# Reshaping a minibinder for an anti-anti-sigma factor

Our target is an anti-anti-sigma factor from Gammaproteobacteria.

Here is its sequence: MPSGHILFAVHNGTYVLKFTGEIRAPMCATLDNFLDKMFNDNQIAAILIDLTETEYIDSTALGLIAKTSVFLQMHNHRKPIILSTNPDISRILESMGFDQVFIILDCECHEECLNELPEIEPSEHEMMEKVIAAHRVLMGLSEQNQATFKSLVEALELEQQAQGEDKI

And here is the minibinder we start from: MSRRERLSERNRKLFRAFAEERGVDSFDFDDDDDLDAFREVYSRLRRQVLEEMRNSDNRRDALYALLDVYDEYRLLYIRLRSQ

Computed backbone of the complex, before any changes:
Amino acid sequence: MPSGHILFAVHNGTYVLKFTGEIRAPMCATLDNFLDKMFNDNQIAAILIDLTETEYIDSTALGLIAKTSVFLQMHNHRKPIILSTNPDISRILESMGFDQVFIILDCECHEECLNELPEIEPSEHEMMEKVIAAHRVLMGLSEQNQATFKSLVEALELEQQAQGEDKI
Amino acid sequence: MSRRERLSERNRKLFRAFAEERGVDSFDFDDDDDLDAFREVYSRLRRQVLEEMRNSDNRRDALYALLDVYDEYRLLYIRLRSQ
């Protein structure tokens, strides 16, 4: 069973999100719910994303993280910061164009007061919506990402339409 | 082993079987025909998993298992193109 955790701290308008272990789609509803709360904080000034203890991160989680760049650009015209010391993780980030919309630093940050995000479990329908939305955010970052994820998103959208017709 | 992990392992085995059926022992991602074959094998896997998901009692685990293999495919592609 993959073991992953998402931790957070807030200090004077700076949000720190730390991801440890393997971060995969089952955790994405928990992350997305916290991002919604974060985006409603009018005092937010900076976002720091710590991936220095991340062993694996999937495209759904990356899509949700990418929402922070879209938000902060619109909010105060800044880029969020990503910390990444694992070259495999850094290569994934660069392959998805994150270096265009994040400041990526190869360093560590010692944050002592981290709290675990409370887990939530979405319905199957809600989870499909979040997966699709996350990949659409990635597609918006570059033409390469659009080409990479277009067929997956189209297939999932067709599945979602079929589920909606069956469940109602 | 969780249900998602079992489905992900099954999907990896399917990918390998489809690649062997396609007649590809190893892919050369500088060869356009091999790259197209790799994409075709993955598309076949995606279609089969999505069909099974429609008929599954546990669509959430099937979705997660599809995403696991999709992301592994993307990571493999990135590594091979960067050699």
């Amino acid at each position: 069973m993959p073991s992953g955790h998402i931790l957070f701290a807030v200090h004077n308008g700076t949000y720190v999100l730390k991801f440890t272990g393997e971060i995969r789609a089952p955790m994405c509803a928990t992350l997305d719910n916290f991002l919604d709360k974060m985006f409603n904080d009018n005092q937010i000034a900076a976002i720091l994303i710590d991936l220095t203890e991340t062993e694996y991160i999937d495209s759904t989680a990356l899509g949700l993280i990418a929402k922070t760049s879209v938000f902060l650009q619109m909010h105060n015209h800044r880029k969020p910061i990503i910390l990444s010391t694992n070259p495999d993780i850094s290569r994934i980030l660069e392959s998805m164009g994150f270096d265009q919309v994040f400041i990526i630093l190869d360093c560590e940050c010692h944050e002592e007061c981290l709290n675990e995000l409370p887990e939530i479990e979405p319905s199957e329908h809600e989870m499909m919506e979040k997966v699709i939305a996350a990949h659409r955010v990635l597609m918006g970052l570059s033409e390469q990402n659009q080409a990479t994820f277009k067929s997956l998103v189209e297939a999932l959208e067709l599945e979602q339409q079929a589920q909606g017709e069956d469940k109602i | 082993m969780s249900r998602r992990e079992r489905l992900s392992e099954r999907n990896r085995k399917l990918f390998r079987a489809f690649a062997e059926e396609r007649g590809v022992d190893s892919f050369d991602f500088d060869d356009d025909d091999d790259l197209d074959a790799f994409r075709e094998v993955y598309s076949r896997l995606r279609r089969q998993v999505l069909e099974e998901m429609r008929n599954s009692d546990n669509r959430r685990d099937a979705l997660y298992a599809l995403l696991d293999v999709y992301d592994e495919y993307r990571l493999l592609y990135i590594r091979l193109r960067s050699q």

Every structure and every effect on binding that follows is computed rather than measured.

## Round 1: R4Y

We begin in the binder's first helix with R4Y. Arg4 sits close to the target's Arg24, one positive charge beside another.

Set against the starting design, R4Y is predicted to outperform it by a wide margin. It becomes our incumbent, the best design so far and the one we build on.

The new Tyr4 rests against the target's Pro26. Aromatic rings pair well with proline, so we have plausibly traded repulsion for packing, although the binder's Arg12 now comes near the target's Arg24.

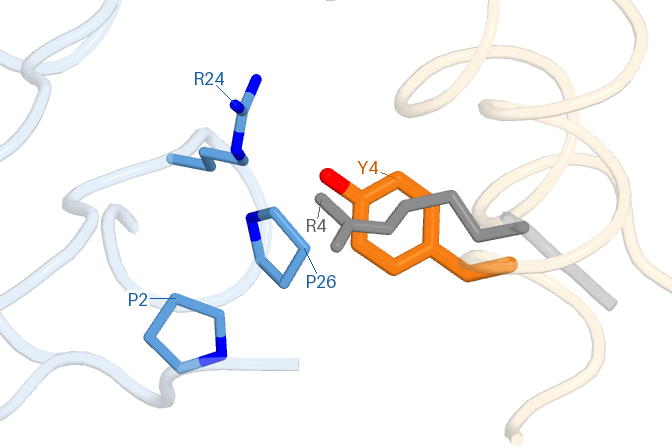
R4Y near the target's Pro2, Arg24 and Pro26, with the old side chain in gray, the new one in orange and target residues in blue. Throughout, dashed lines are the polar contacts of just the one model drawn; only those that persist from model to model count as bonds in the text.

## Round 2: R46M

Now to the second helix, for R46M. The binder's Arg46 only grazes the target's Ser151 and Ala155.

The modelled interface for R46M is far worse than the incumbent's, so arginine stays.

Met46 finds no lasting partner, and the binder's Tyr4 comes away from the target's Pro26. The arginine may help seat the binder, but its faint contacts hardly explain so large a loss.

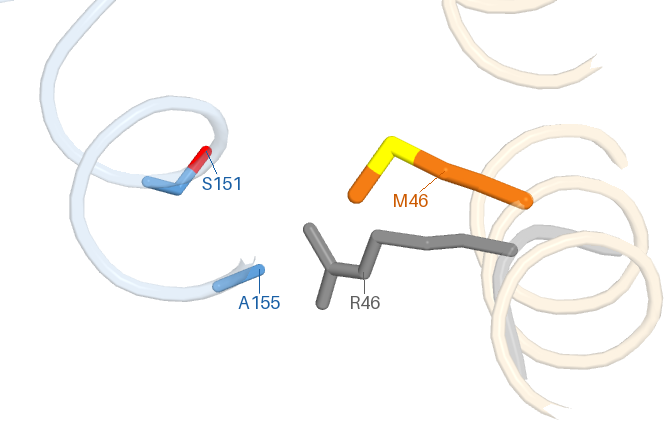
R46M beside the target's Ser151 and Ala155.

## Round 3: Y70T, D71S and R74M

Next come Y70T, D71S and R74M, all in the third helix. The binder's Tyr70 hydrogen-bonds to the target's Thr148 backbone and lies against Phe149 and Leu152. Our Asp71 hydrogen-bonds to the target's Ser59 but presses against Asp58, another negative charge. Our Arg74 lies along the target's Met96, Thr148 and Phe149.

It would seem that these mutations leave predicted affinity much higher. All three join R4Y in the incumbent.

Thr70 still touches the target's Phe149. Ser71 keeps a hydrogen bond to the target's Ser59 backbone and meets Asp58 without the repulsion. Met74 settles among the target's Leu62, Met96 and Phe149, a greasy patch that should suit methionine better than arginine. Both charge relief and hydrophobic packing probably help, but we cannot divide the credit here.

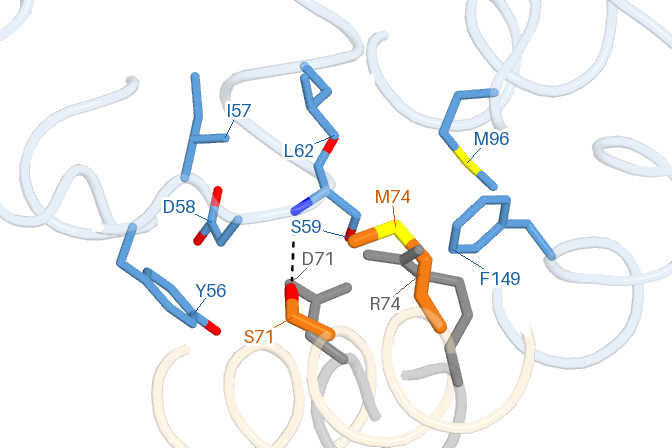
R74M and D71S among the target's Asp58, Ser59, Leu62, Met96 and Phe149.

## Round 4: D57S

D57S takes us to a binder loop, where Asp57 has no persistent contact with the target.

With D57S, we have a binder predicted to be about on par with the incumbent, which we keep.

Ser57 makes no lasting contact either, so this charge presumably matters little to the interface.

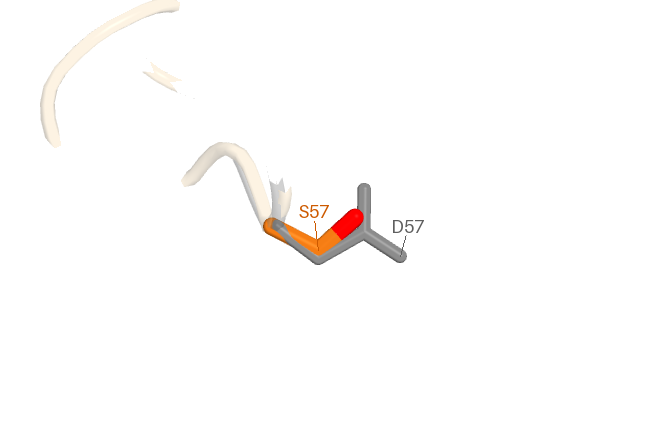
D57S, with no target residue near enough to draw.

## Round 5: S8R, R39Q and L75R

Here each helix gets a mutation: S8R, R39Q and L75R. The binder's Ser8 has no regular partner, its Arg39 leans on the target's Ala147, and its Leu75 meets the target's Ile92.

With these introduced, computed affinity falls sharply, and none is kept.

Arg8 runs up against the target's Arg24, Gln39 lets go of the target's Ala147, and Arg75 brings a charge to the target's Tyr56 and Ile92. Any of these could be costly, and this round cannot separate them.

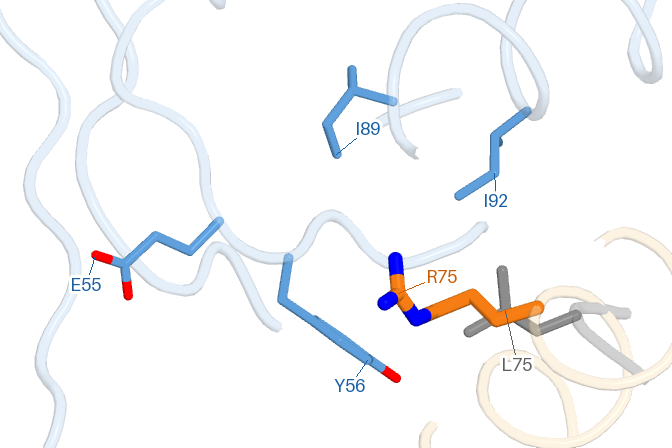
L75R beside the target's Glu55, Tyr56, Ile89 and Ile92.

## Round 6: S8R, Y42F and L67V

This time S8R comes with Y42F and L67V. The binder's Ser8 is unengaged, and its Tyr42, in the second helix, just brushes the target's Ser151 and Leu152. Its Leu67, in the third, nestles against the target's Ala25 and Val131.

According to the prediction, this variant binds far worse than the incumbent, so we set it aside.

Arg8 again crowds the target's Arg24, and Phe42 holds no contact. The shorter Val67 reaches the target's Val131 but misses Ala25. Repulsion and thinner packing are both reasonable suspects.

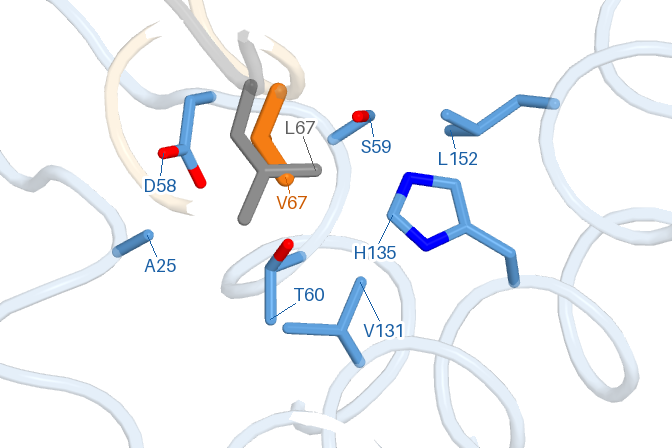
L67V with nearby target residues, including Ala25, Asp58 and Val131.

## Round 7: S8R

Now take S8R alone, replacing that small, unengaged serine in the binder's first helix.

Against the incumbent, S8R is predicted to underperform badly, and serine stays.

Once more Arg8 lies against the target's Arg24, while our second helix loses contacts with the target's Ala147, Leu152 and Ala155. This mutation is enough to do harm by itself, probably because the like charges disturb how the binder sits.

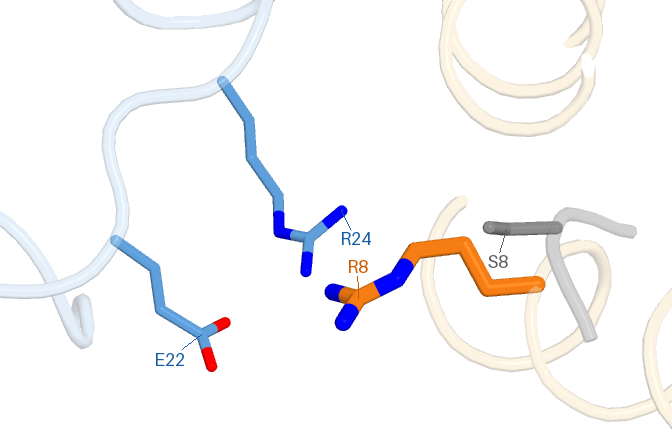
S8R near the target's Glu22 and Arg24.

## Round 8: L75R

We also get to see L75R alone. Recall that Leu75, in the binder's third helix, touches the target's Ile92.

The computed interface for L75R is much poorer than the incumbent's, so we keep leucine.

Arg75 reaches the target's Tyr56 as well as Ile92, but the binder's Leu63 parts from the target's Met128, and some second-helix packing goes too. Notice that an extra neighbour need not help: holding a charge against a largely nonpolar surface probably costs more than it returns.

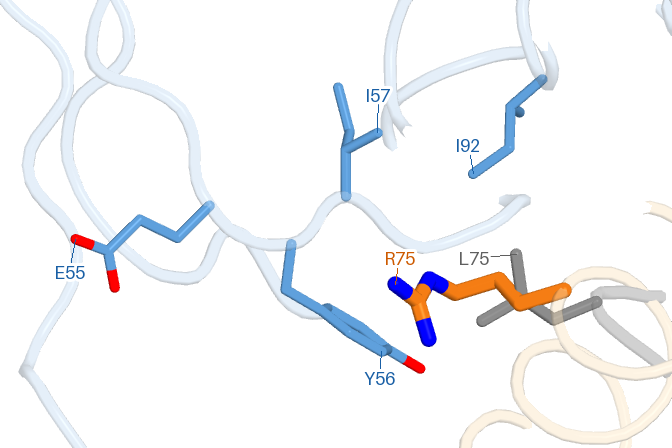
L75R with the target's Glu55, Tyr56, Ile57 and Ile92.

## Round 9: R39Q, Y42F and R60K

Consider R39Q, Y42F and R60K together. Our Arg39 touches the target's Ala147, and our Tyr42 skims its Ser151 and Leu152. In the binder's third helix, Arg60 forms a salt bridge with the target's Glu121 and a hydrogen bond to its Pro122 backbone.

It would seem that this set leaves predicted affinity lower, and the incumbent stands.

Lys60 preserves those interactions and adds packing against the target's Pro122 and Glu124. Gln39 and Phe42 are disengaged, however, and our third helix loses contacts with the target's Thr148, Phe149 and Leu152. That points tentatively to the second-helix mutations, though neither is isolated.

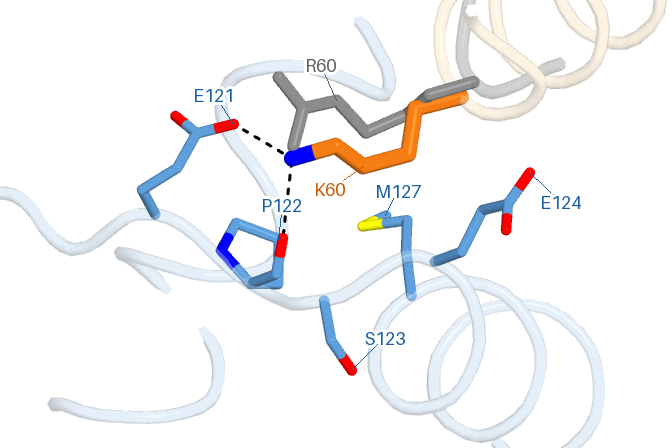
R60K beside the target's Glu121, Pro122, Glu124 and Met127.

## Round 10: Y73H

Y73H swaps one ring for another in the third helix. The binder's Tyr73 lies against the target's Thr148 and hydrogen-bonds to its backbone.

With Y73H, we have what is predicted to be a far poorer binder than the incumbent, and we drop it.

His73 makes no stable contact. Histidine can form hydrogen bonds too, but it probably lacks the reach of tyrosine's hydroxyl.

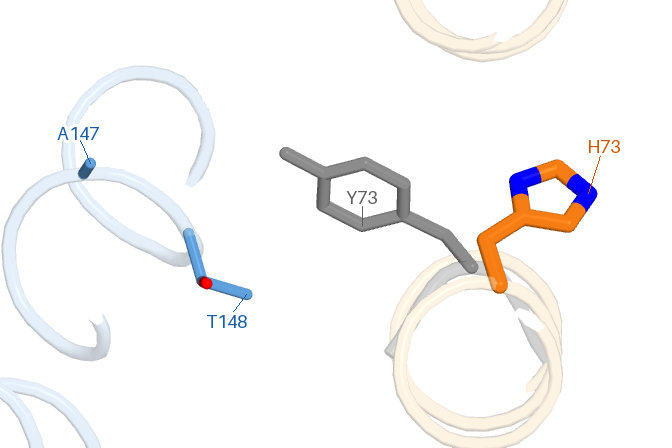
Y73H near the target's Ala147 and Thr148.

## Round 11: V49M, A62V and M74R

Now we combine V49M, A62V and M74R. The binder's Val49, in the second helix, and Ala62, in the third, have no regular target partners. Its Met74 occupies the patch formed by the target's Leu62, Met96 and Phe149.

With these introduced, modelled affinity drops steeply, so the incumbent remains.

Met49 and Val62 stay out of contact. Arg74 hydrogen-bonds to the target's Thr148 and the backbone of Ser95, but gives up Leu62 and Phe149. Those bonds seem a poor exchange for hydrophobic packing. This agrees with round 3, although the other mutations might also disturb the binder's own fold.

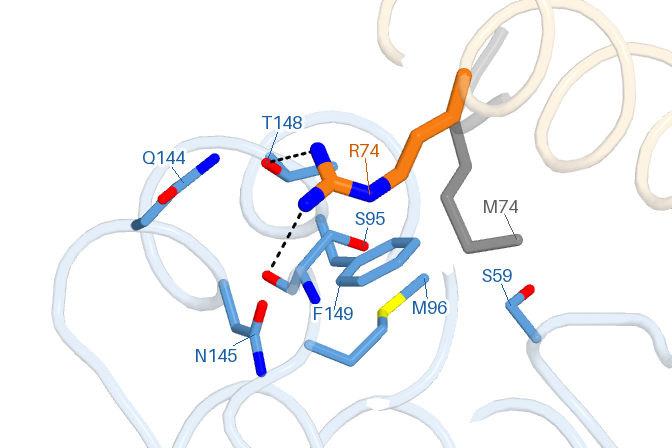
M74R among target residues including Ser95, Met96, Thr148 and Phe149.

## Round 12: R46A, L67V and Y77I

R46A, L67V and Y77I each shrink a side chain. In the current incumbent, Arg46 stretches across the target's Ser151, Leu152 and Ala155. Our Leu67 meets the target's Ala25 and Val131, and our Tyr77, farther along the third helix, touches and hydrogen-bonds to the target's Gln144.

According to the prediction, this variant binds much more weakly than the incumbent, and it goes no further.

Ala46 loses touch with the target, and Ile77 only grazes the target's Gln144 and Thr148. Val67 keeps its partners this time and adds the target's Asp58, so the losses at binder positions 46 and 77 look the likelier causes.

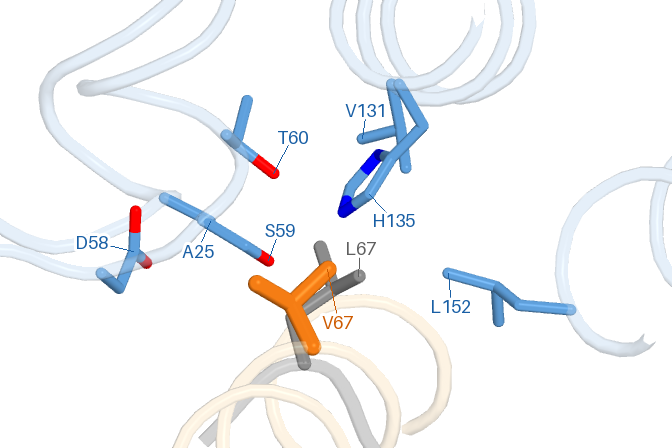
L67V surrounded by target residues including Ala25, Asp58 and Val131.

## Round 13: E20R

E20R reverses a charge in the binder's first helix, where Glu20 has no consistent target partner.

Set against the incumbent, E20R is predicted roughly to match it, and is not adopted.

Arg20 is just as unengaged. Compare this with position 8: the effect of adding arginine seems to depend on what it faces.

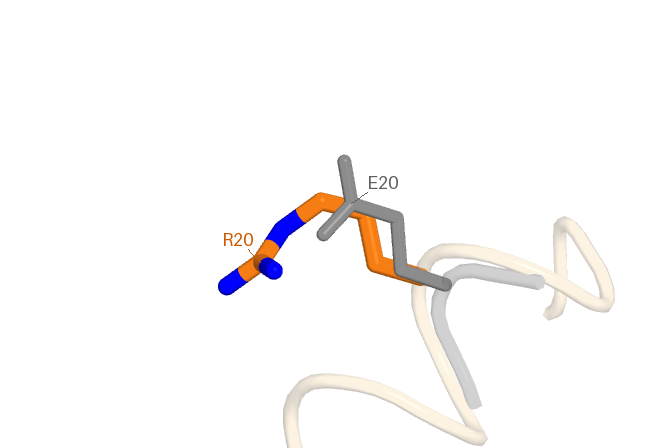
E20R, with no target residue within drawing distance.

## Round 14: R22E

R22E makes the opposite reversal nearby. The binder's Arg22 has no sustained contact with the target.

The modelled interface for R22E is about equal to the incumbent's, so we change nothing.

Glu22 finds no partner either, which probably explains why either charge is tolerated.

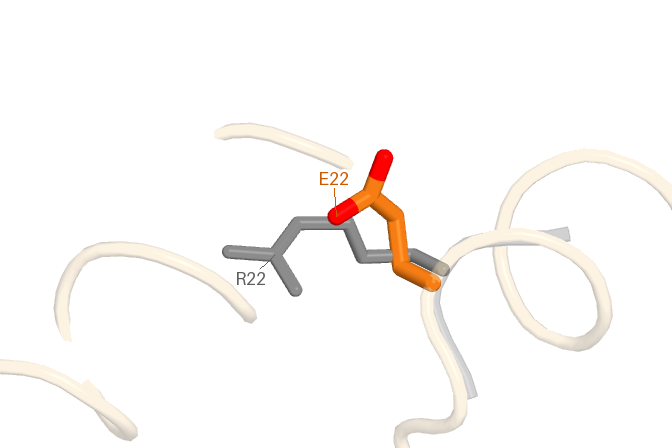
R22E, with no target residue close enough to appear.

## Round 15: R39M

Back in the second helix, R39M replaces the binder's Arg39, which rests on the target's Ala147.

It would seem that R39M leaves computed affinity far lower, and arginine is retained.

Met39 fails to hold that contact, and the binder's Tyr73 loses its grip on the target's Thr148. Glutamine also lost the Ala147 contact, so arginine's length or charge may help position this edge of the interface.

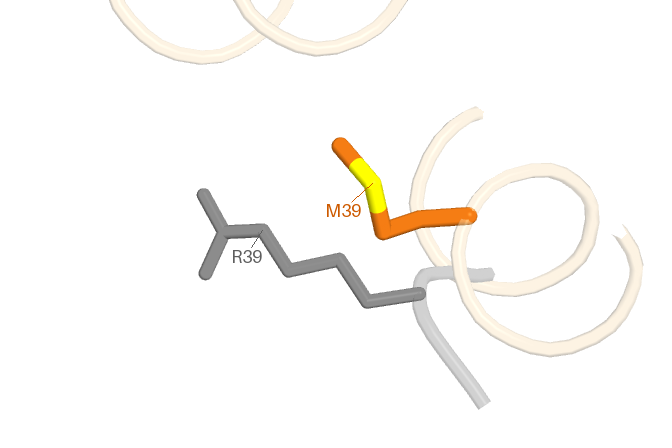
R39M, with the old binder overlaid on the new pose and no target residue near enough to draw.

## Round 16: L66V, L67I and D68F

L66V, L67I and D68F alter consecutive residues of the third helix. Our Leu66 touches the target's Leu152, and our Leu67 its Ala25 and Val131. Our Asp68 forms a salt bridge with the target's Arg24, though it also sits near the target's negative Asp58.

With these in the binder, predicted binding is far poorer than the incumbent's, and we discard them.

The prediction cannot place this variant on the target with confidence, so we have no new contacts to trust. Valine and isoleucine branch near the backbone and suit helices less well than leucine, and phenylalanine cannot form a salt bridge, but these are only possible explanations.

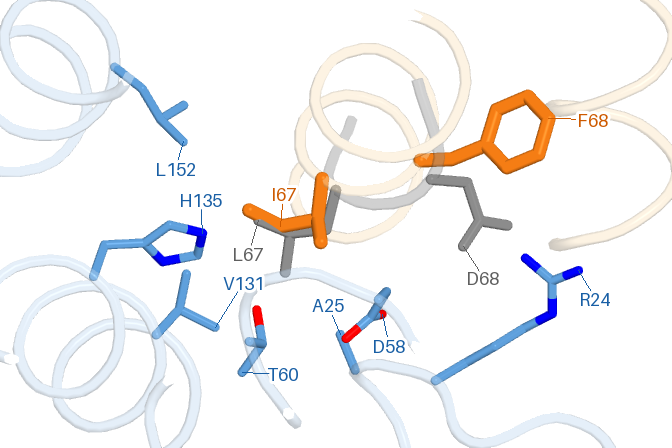
L67I and D68F with target residues including Arg24, Ala25, Asp58 and Val131.

## Round 17: E5W, Y64F and D68A

Here we have E5W in the first helix, with Y64F and D68A in the third. The binder's Glu5 touches the target's Met1. Our Tyr64 lies against the target's Ala25, Pro26 and Met127, and our Asp68 pairs with its Arg24.

With these introduced, expected affinity falls a long way, and the incumbent holds.

The binder shifts on the target. Trp5 spreads over the target's Pro2, Arg24 and Pro26, Phe64 moves to the target's Glu124, and Ala68 has no partner. Our second helix loses contacts with the target's Ala147, Ser151 and Leu152. Perhaps the bulky tryptophan draws the binder out of place once the salt bridge is gone, but no single mutation can be blamed.

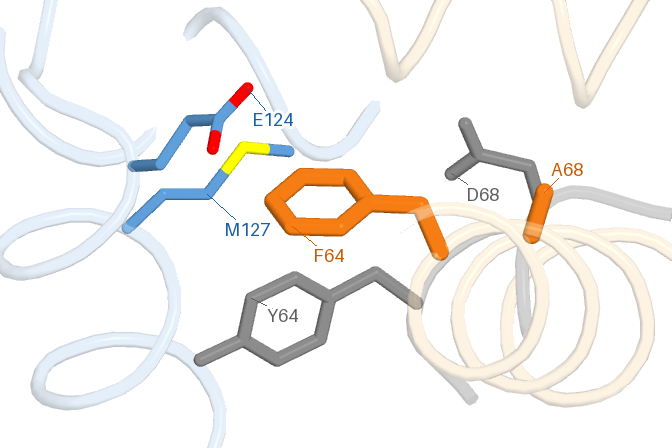
Y64F and D68A with the target's Glu124 and Met127, the old binder overlaid on the new pose.

## Round 18: L50N

L50N puts a polar side chain of similar size into the second helix, where the binder's Leu50 covers the target's Ala155.

According to the prediction, the L50N variant binds far worse than the incumbent, so leucine stays.

Asn50 merely brushes the target's Ala155 and Glu159, and our Arg39 and Tyr73 lose their partners. An amide is probably a poor companion for alanine's methyl group.

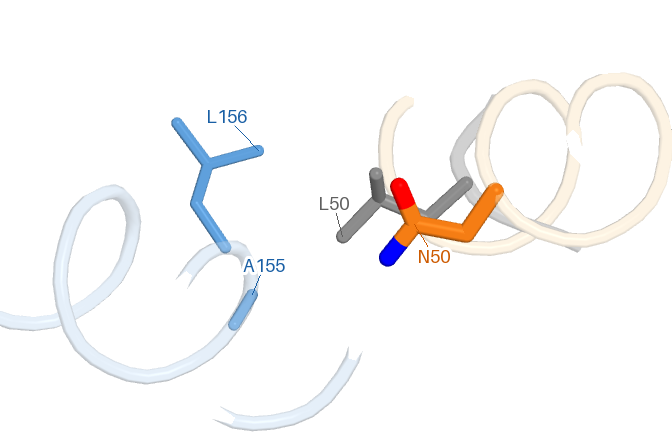
L50N beside the target's Ala155 and Leu156.

## What this target asks of a binder

Our best design is the one from round 3, carrying R4Y, Y70T, D71S and R74M. It is predicted to bind far better than the start, with a confidently modelled interface.

Here is its sequence: MSRYERLSERNRKLFRAFAEERGVDSFDFDDDDDLDAFREVYSRLRRQVLEEMRNSDNRRDALYALLDVTSEYMLLYIRLRSQ

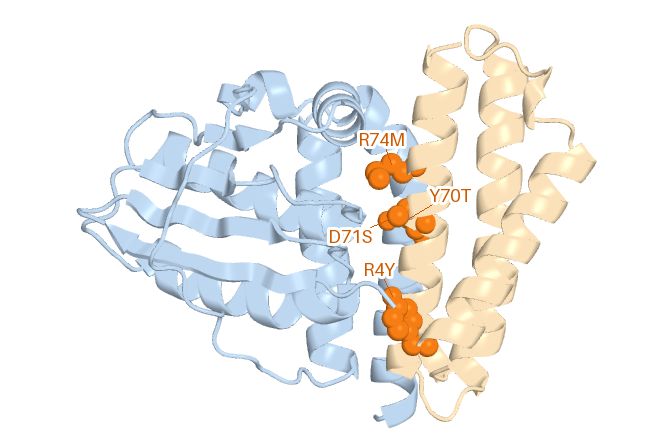
The final complex, with the target in pale blue, the binder in pale orange and side chains that differ from the start as orange spheres.

So what do the predictions favor? The binder's third helix carries most of the interface. They favor methionine at 74, against the target's Leu62, Met96 and Phe149, together with small, neutral Thr70 and Ser71, the latter beside the target's Asp58. They prefer leucine at 75, facing the target's Ile92, and tyrosine at 73, long enough to reach the target's Thr148 backbone. The binder's Tyr64, Leu66, Leu67, Asp68 and Tyr77 also look worth keeping, though we see them changed only in combinations.

On the second helix, the predictions favor long arginines at 39 and 46 and a nonpolar leucine at 50, lying along the target from Ala147 to Ala155. On the first, they favor tyrosine at 4, against the target's Pro26. The charge changes at binder positions 20, 22 and 57 make little difference.

What they disfavor is arginine at 4 or 8, next to the target's Arg24, charged or polar replacements on the hydrophobic patches, and shorter side chains at the binder's 39, 46 and 73 that no longer reach the target.